# Side-chain changes in a minibinder against a Bosea carrier domain-containing protein

Target, a carrier domain-containing protein from Bosea: MKPEHDDKIGSGDLDPAGAELVSRLLEIIAAEGLVKPELLEPHATVDDIGFTIDDLTLIGNAIEREYDCDMMPDEAMQRCKTVRELVELMGRRIQRAASGEGR

Starting binder, 92 residues: SGEVRRTVAKALRHLLKYLGKFPALRSFYERAERMAERLEGGGDAEEILSELIDTARELYEEVKDDPVYSTVVKLVTRAIDILEDMREELAQ

Structure prediction before any mutation:
Amino acid sequence: MKPEHDDKIGSGDLDPAGAELVSRLLEIIAAEGLVKPELLEPHATVDDIGFTIDDLTLIGNAIEREYDCDMMPDEAMQRCKTVRELVELMGRRIQRAASGEGR
Amino acid sequence: SGEVRRTVAKALRHLLKYLGKFPALRSFYERAERMAERLEGGGDAEEILSELIDTARELYEEVKDDPVYSTVVKLVTRAIDILEDMREELAQ
Repeated sequence: MKPEHDDKIGSGDLDPAGAELVSRLLEIIAAEGLVKPELLEPHATVDDIGFTIDDLTLIGNAIEREYDCDMMPDEAMQRCKTVRELVELMGRRIQRAASGEGR
Repeated sequence: SGEVRRTVAKALRHLLKYLGKFPALRSFYERAERMAERLEGGGDAEEILSELIDTARELYEEVKDDPVYSTVVKLVTRAIDILEDMREELAQ
């Protein structure tokens, strides 16, 4: 069994840049979602936090502005059940946009 | 002060988006709209913060027992919690 050794959301093996990205995504989610950052635990559910579709749209728009990408379809964000799933989706979309260098 | 202004602006943006869906809450929508205009026009962010907290509390009392407005209740509860903490920190 592969041990997890992170105490944070996005606990896949992250280099320093990946860890910094996760930290920034959580800051944006807290600020745009109007929620205290300590409530954004990895297993916290979107429903328990009280995020609606409108909150997720505002959060997604903020991520798209920050990272200059057109990446956050409402359907994908609505399928996320937990904060970890939301952060992982955002991270994957941001990395996909970054890997398209030369665009 | 800049953090207060940004937080109040975000809370007002959320309120306007939610309230715009409910014609019966038009008076609250118009109050939020005026606060947002004052904030954008350089108004005193701490003064607007206090007014927003009062407005959010009144809105909560108006809608708390009506399941039609459950999404408004969820937003307002989170917003009051954040905004009250911010006001308490400023009072230190």

The site on the target combined the acidic E32, D54 and D55 with the hydrophobic L34 and L58, while its loops offered K36, T52 and the backbone of G33 and G50. The binder faced it with helices 1 and 4. All structures and outcomes here were computed, not measured. Each trial was made on the best design so far, called the working design, and compared with it.

1. Introduced into the binder, R78→E lowered the predicted affinity. From helix 4, R78 had hydrogen-bonded to the backbone of target G33 and G50, lain against I49 and F51, and formed a salt bridge with D55. The glutamate variant could not be placed reliably, probably because a carboxylate cannot donate those bonds and would repel target D55.

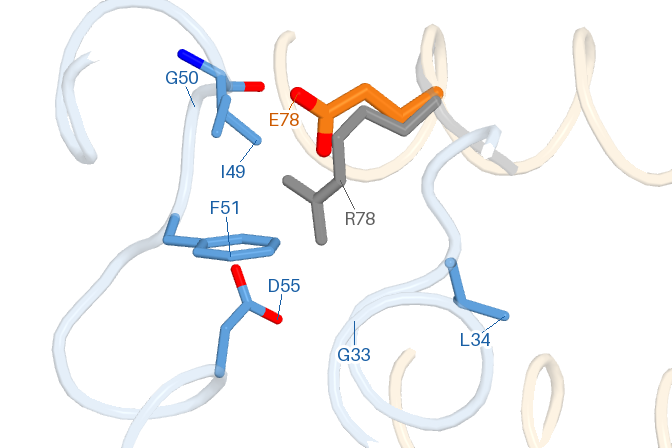
R78→E near target G33, G50 and D55, with the old side chain gray, the new one orange and target residues blue. In every panel, a dashed line is a polar contact in that particular model; only those that persist from model to model count as bonds in the text.

2. Of the working design and the I82→L variant, neither was predicted to bind better. On helix 4, I82 had touched target L34, V35 and K36, whereas leucine reached only L34, and binder Y18 also stopped packing against target D55. Keeping a hydrophobic contact with target L34 may have been enough. I82 stayed.

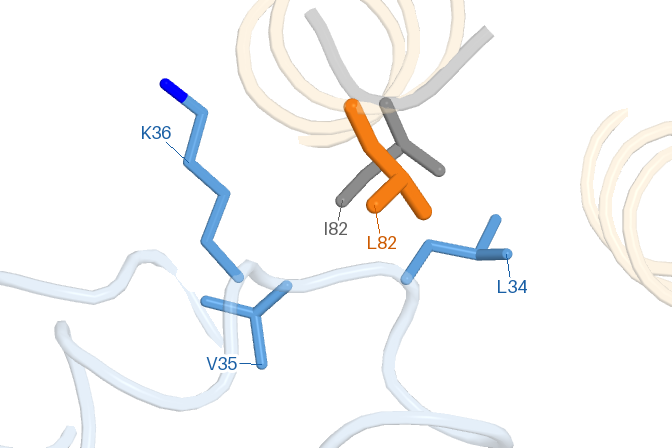
I82→L beside target L34, V35 and K36.

3. Put simply, H14→N made the modelled binder stick less tightly. H14, on helix 1, had hydrogen-bonded to target D55 and the backbone of E32 while resting against L34 and L58. With asparagine, no dependable binding arrangement emerged. An amide can form hydrogen bonds, but it presumably lacked the ring's reach and packing surface.

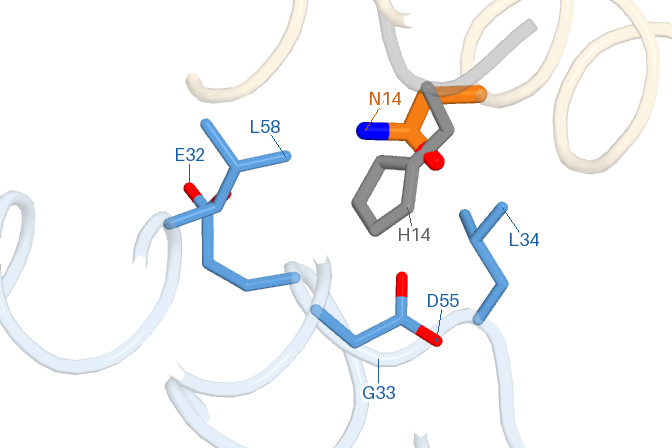
H14→N among target E32, L34, D55 and L58.

4. K10→I gave what was likely a better binder than the working design. This helix 1 position lost its salt bridge to target E32, but isoleucine still lay against that residue and added contacts with A31 and L34. Covering this nonpolar patch seems to have been worth more than the ion pair, even though binder R13 now sat near the like-charged target R65. The change was carried forward.

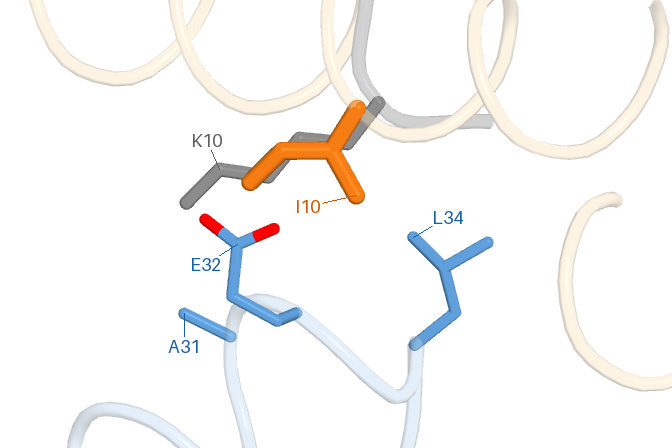
K10→I beside target A31, E32 and L34.

5. Y18→R amounted to a large downgrade in predicted binding. The helix 1 tyrosine had hydrogen-bonded to target T52 and D55, and the variant's position on the target was uncertain. Arginine could in principle serve both partners, so the contacts do not explain the loss.

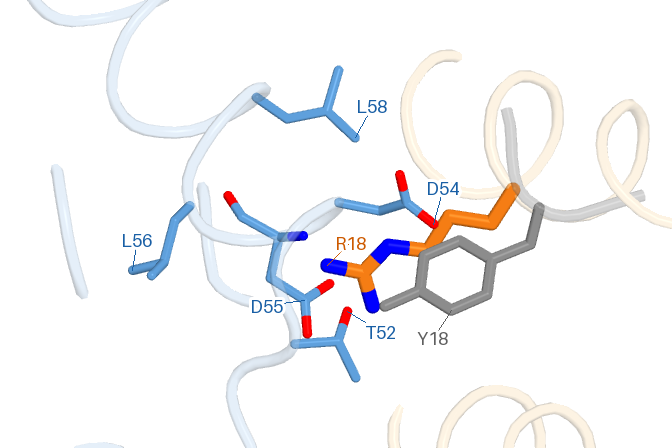
Y18→R near target T52, D54 and D55.

6. For the K21→R variant, binding was predicted to persist essentially unchanged. Either side chain formed a salt bridge from helix 1 to target D54, suggesting that the shape of the positive group mattered little. The working design kept K21.

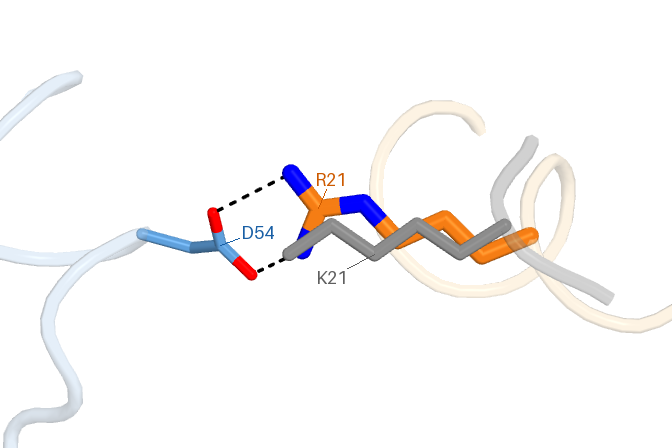
K21→R beside target D54.

7. Once in the binder, R78→H severely compromised the computed affinity. Arginine's bonds to the backbone of target G33 and G50 and its salt bridge to D55 gave way to a poorly defined complex. Histidine is shorter and mostly neutral, so, taken with the glutamate result, this position appeared to need both length and positive charge.

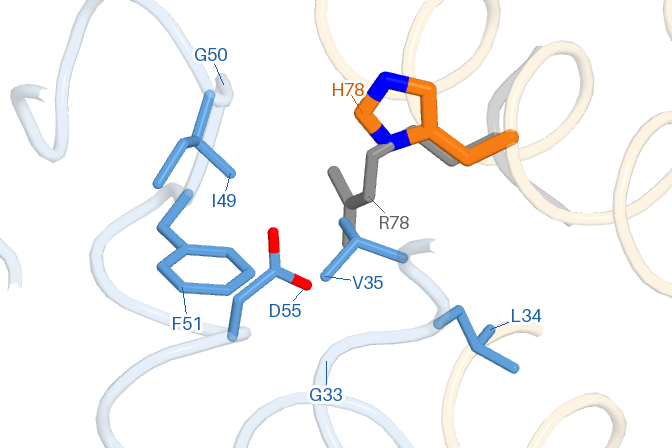
R78→H among target G33, G50, F51 and D55.

8. Between the working design and the Y18→R/T71→D/D81→L variant, the better predicted binder was the variant. R18 kept a hydrogen bond to target T52 and made a salt bridge with D55. On helix 4, D71 touched target T52 as threonine had, though close to the like-charged D54, and L81 gave up a salt bridge to target K36 without finding a lasting partner. Y18→R alone had fared much worse, so its effect evidently depended on one or both companions, and no single change can take the credit. All three were carried forward.

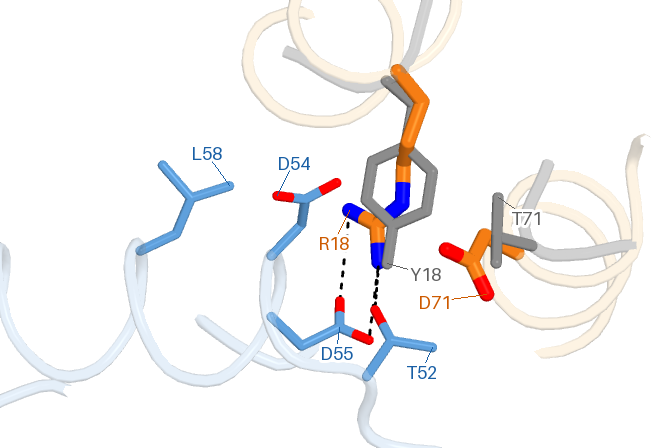
Y18→R and T71→D near target T52, D54 and D55.

9. In short, R13→W was predicted to loosen the binder's hold. On helix 1, R13 had paired with target E32 while sitting near R65. Tryptophan removed that positive-to-positive approach and leaned on target L58, but this apparently did not repay the lost salt bridge.

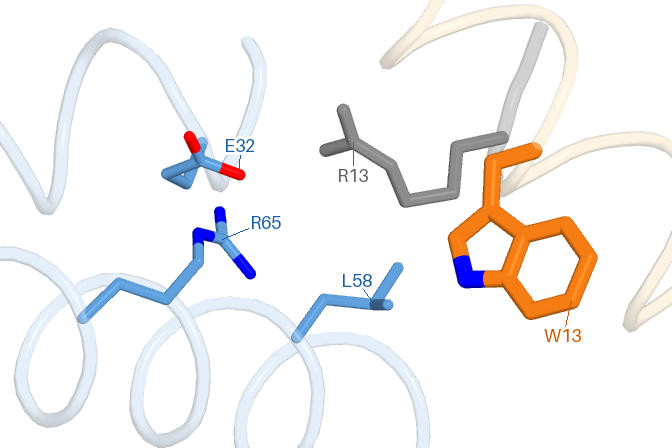
R13→W among target E32, L58 and R65.

10. With R18→W, the binder was expected to be poorer than the working design. Tryptophan lay against target D54 but replaced neither the hydrogen bond to T52 nor the salt bridge to D55. Binder K17 gained a salt bridge to target D54, yet a large, mostly nonpolar ring seemed a poor match for this polar patch.

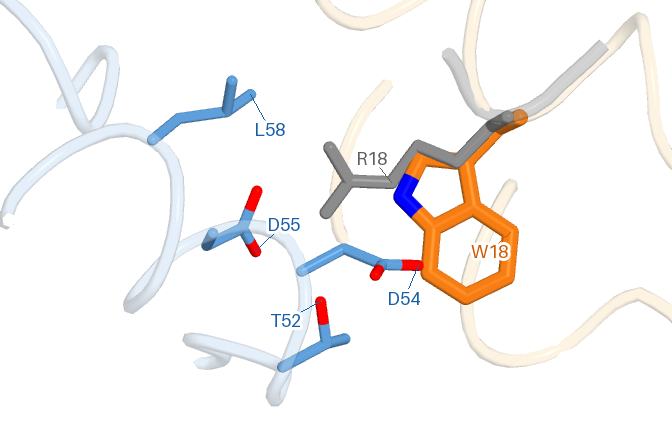
R18→W near target T52, D54 and D55.

11. D85→K was a major downgrade to modelled binding. D85, on helix 4, had formed a salt bridge with target K36, and the lysine variant found no convincing seat on the target. Reversing the charge probably turned attraction into repulsion.

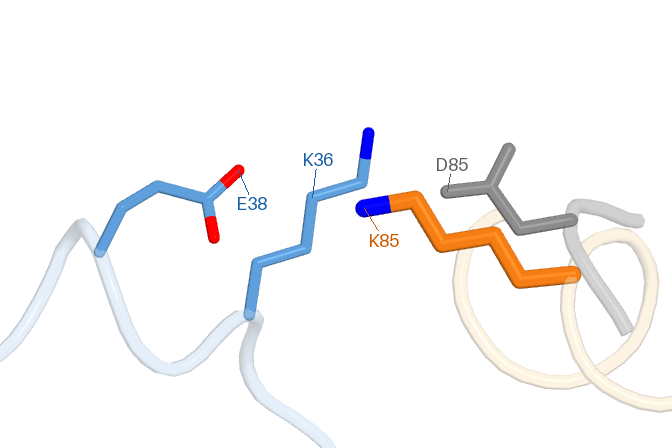
D85→K near target K36 and E38.

12. For the T7→F/R18→Y/K74→L variant, predicted binding deteriorated sharply. On helix 1, F7 met target A31, where threonine had only grazed L34. Y18 hydrogen-bonded to target T52 and D55 and touched D54, but lacked arginine's salt bridge. On helix 4, L74 lost lysine's faint contact with target G50 and T52. Removing two positive charges near an acidic surface may have hurt, though the three effects cannot be separated.

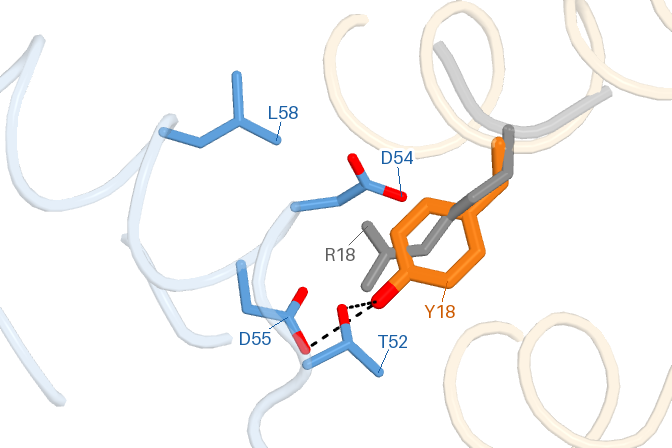
R18→Y beside target T52, D54, D55 and L58.

13. Introducing K17→V improved the computed affinity. Both side chains reached from helix 1 to target D54 and L58, so the contacts alone do not account for the gain. A compact hydrophobic group may cover the leucine at less cost than ordering a flexible lysine. V17 joined the working design.

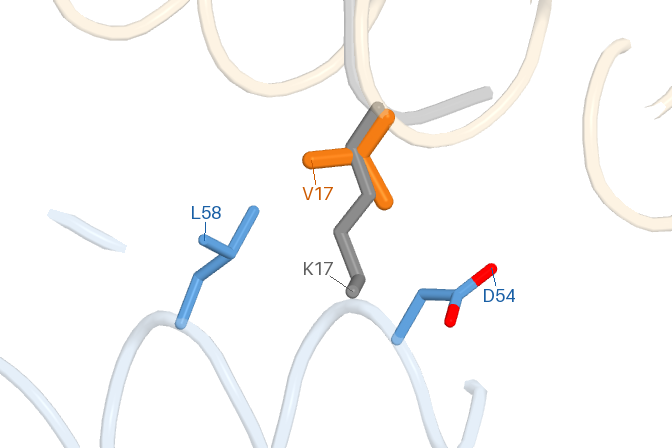
K17→V beside target D54 and L58.

14. Of the working design and the V17→N variant, the working design was predicted to bind better. Asparagine lost target L58 and only brushed D54, and binder R13 also came away from target L58. New contacts, including a salt bridge from binder R18 to target D54, did not compensate. This supported the idea that position 17 benefits from nonpolar packing.

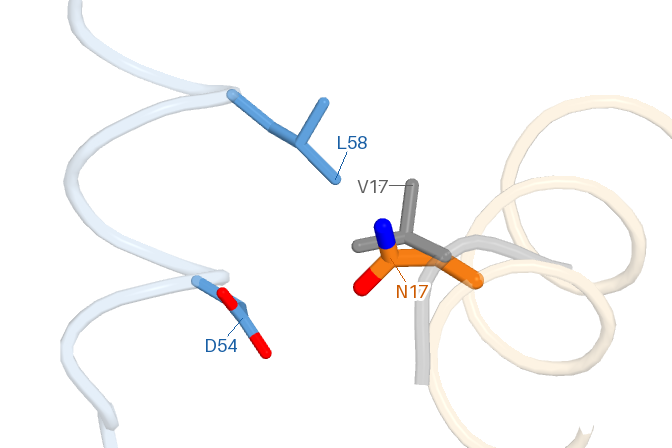
V17→N beside target D54 and L58.

15. Put plainly, A11→Y made the modelled binder stick far less tightly. Tyrosine, on helix 1, pressed against target L34, which alanine had hardly reached. However, binder R78 lost its contact with target F51, and binder I82 its contact with target K36. The bulky ring may have disturbed the seating of helix 4.

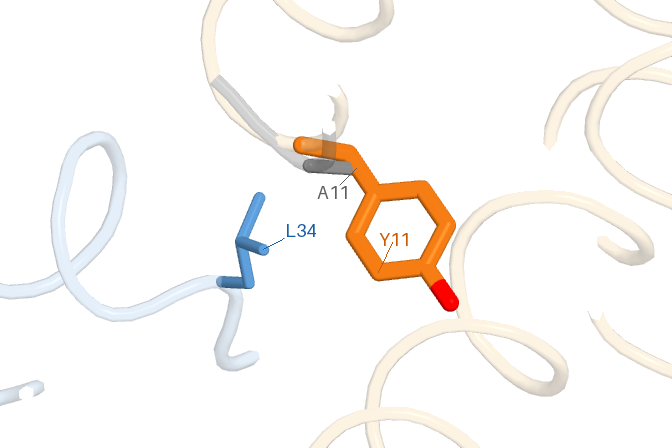
A11→Y beside target L34.

16. D85→E left predicted binding on par with the working design. Glutamate preserved the salt bridge to target K36. Set beside the lysine variant, this suggested that charge mattered more here than length. D85 was retained.

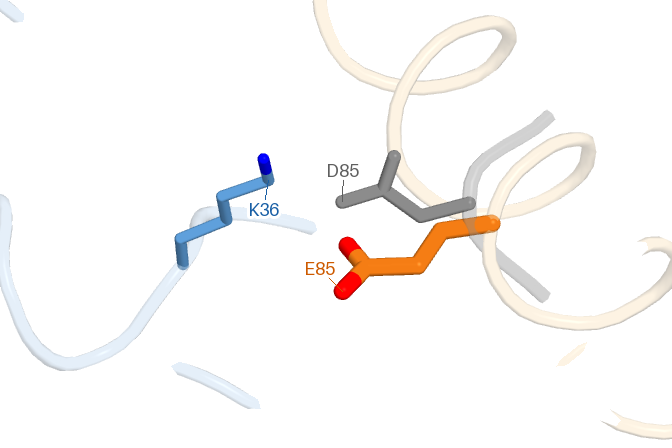
D85→E beside target K36.

17. I10→R/R18→Y/E40→R counted as a downgrade in computed binding. R10 formed a salt bridge with target E32 and touched A31, but left L34. Y18 traded arginine's salt bridge for hydrogen bonding and packing around target T52, D54 and D55, while binder V17 lost target L58. Position 40, on helix 2, had no persistent target contact before or after. Poorer coverage of the target's leucines is a plausible cause, although binder A11 did pick up target L34 and no change was isolated.

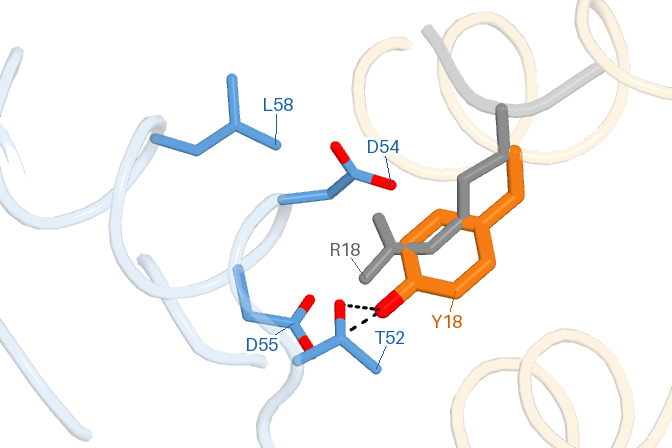
R18→Y near target T52, D54, D55 and L58.

18. For the D71→S/A79→I/D85→Q variant, binding was expected to deteriorate greatly. All three changes lay on helix 4. Serine lost the hydrogen bond and packing that D71 had made with target T52, though it also removed a negative charge near D54 and D55. I79 sat against target L34, which alanine had only skimmed, and Q85 reduced the salt bridge with target K36 to a glancing contact. Lost polar bonds, added bulk or both could have been responsible.

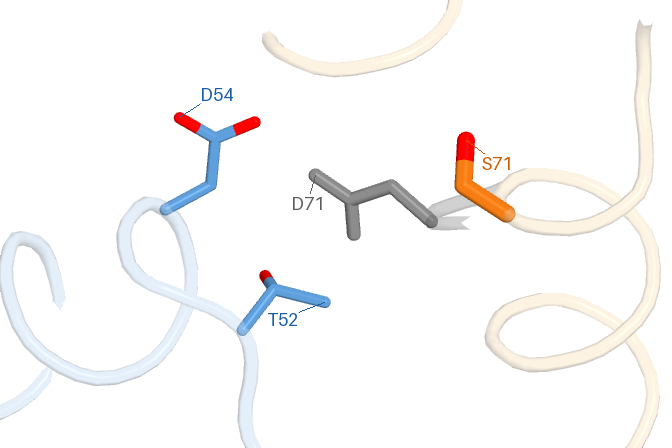
D71→S near target T52 and D54.

The best design overall was that of trial 13, carrying K10→I/K17→V/Y18→R/T71→D/D81→L. It was predicted to bind far better than the start, and its interface was modelled with confidence.

Final binder: SGEVRRTVAIALRHLLVRLGKFPALRSFYERAERMAERLEGGGDAEEILSELIDTARELYEEVKDDPVYSDVVKLVTRAILILEDMREELAQ

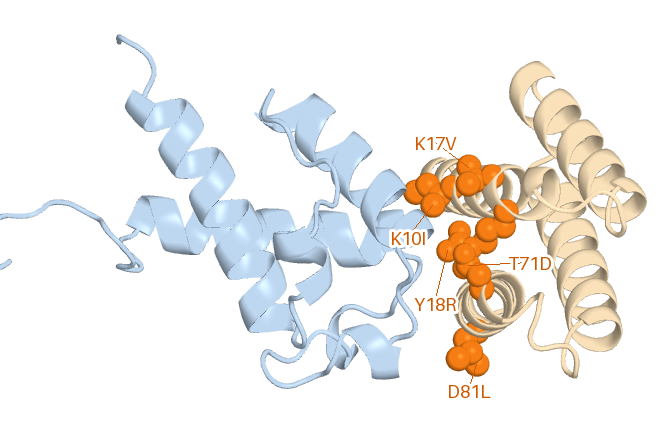
The whole final complex, with the target pale blue, the binder pale orange and side chains that differ from the start as orange spheres.

The predictions favor a binder that surrounds target D55 with hydrogen-bond donors and positive charge. Binder H14 and R78 do this while also engaging the target's backbone, and every replacement tried for them lowered predicted binding. Arginine at binder position 18 joins them, but was favored only when D71 and L81 came with it. Around this polar center, the models prefer branched hydrophobic side chains: binder I10 against target L34, binder V17 against target L58, and isoleucine or leucine at binder position 82. Further out they favor complementary charges, with binder R13 facing target E32, lysine or arginine at 21 facing target D54, and aspartate or glutamate at 85 facing target K36. They argue against reversing the binder's charge at 78 or 85, a short polar residue at 17, tryptophan at 13 or 18, and a bulky ring at 11.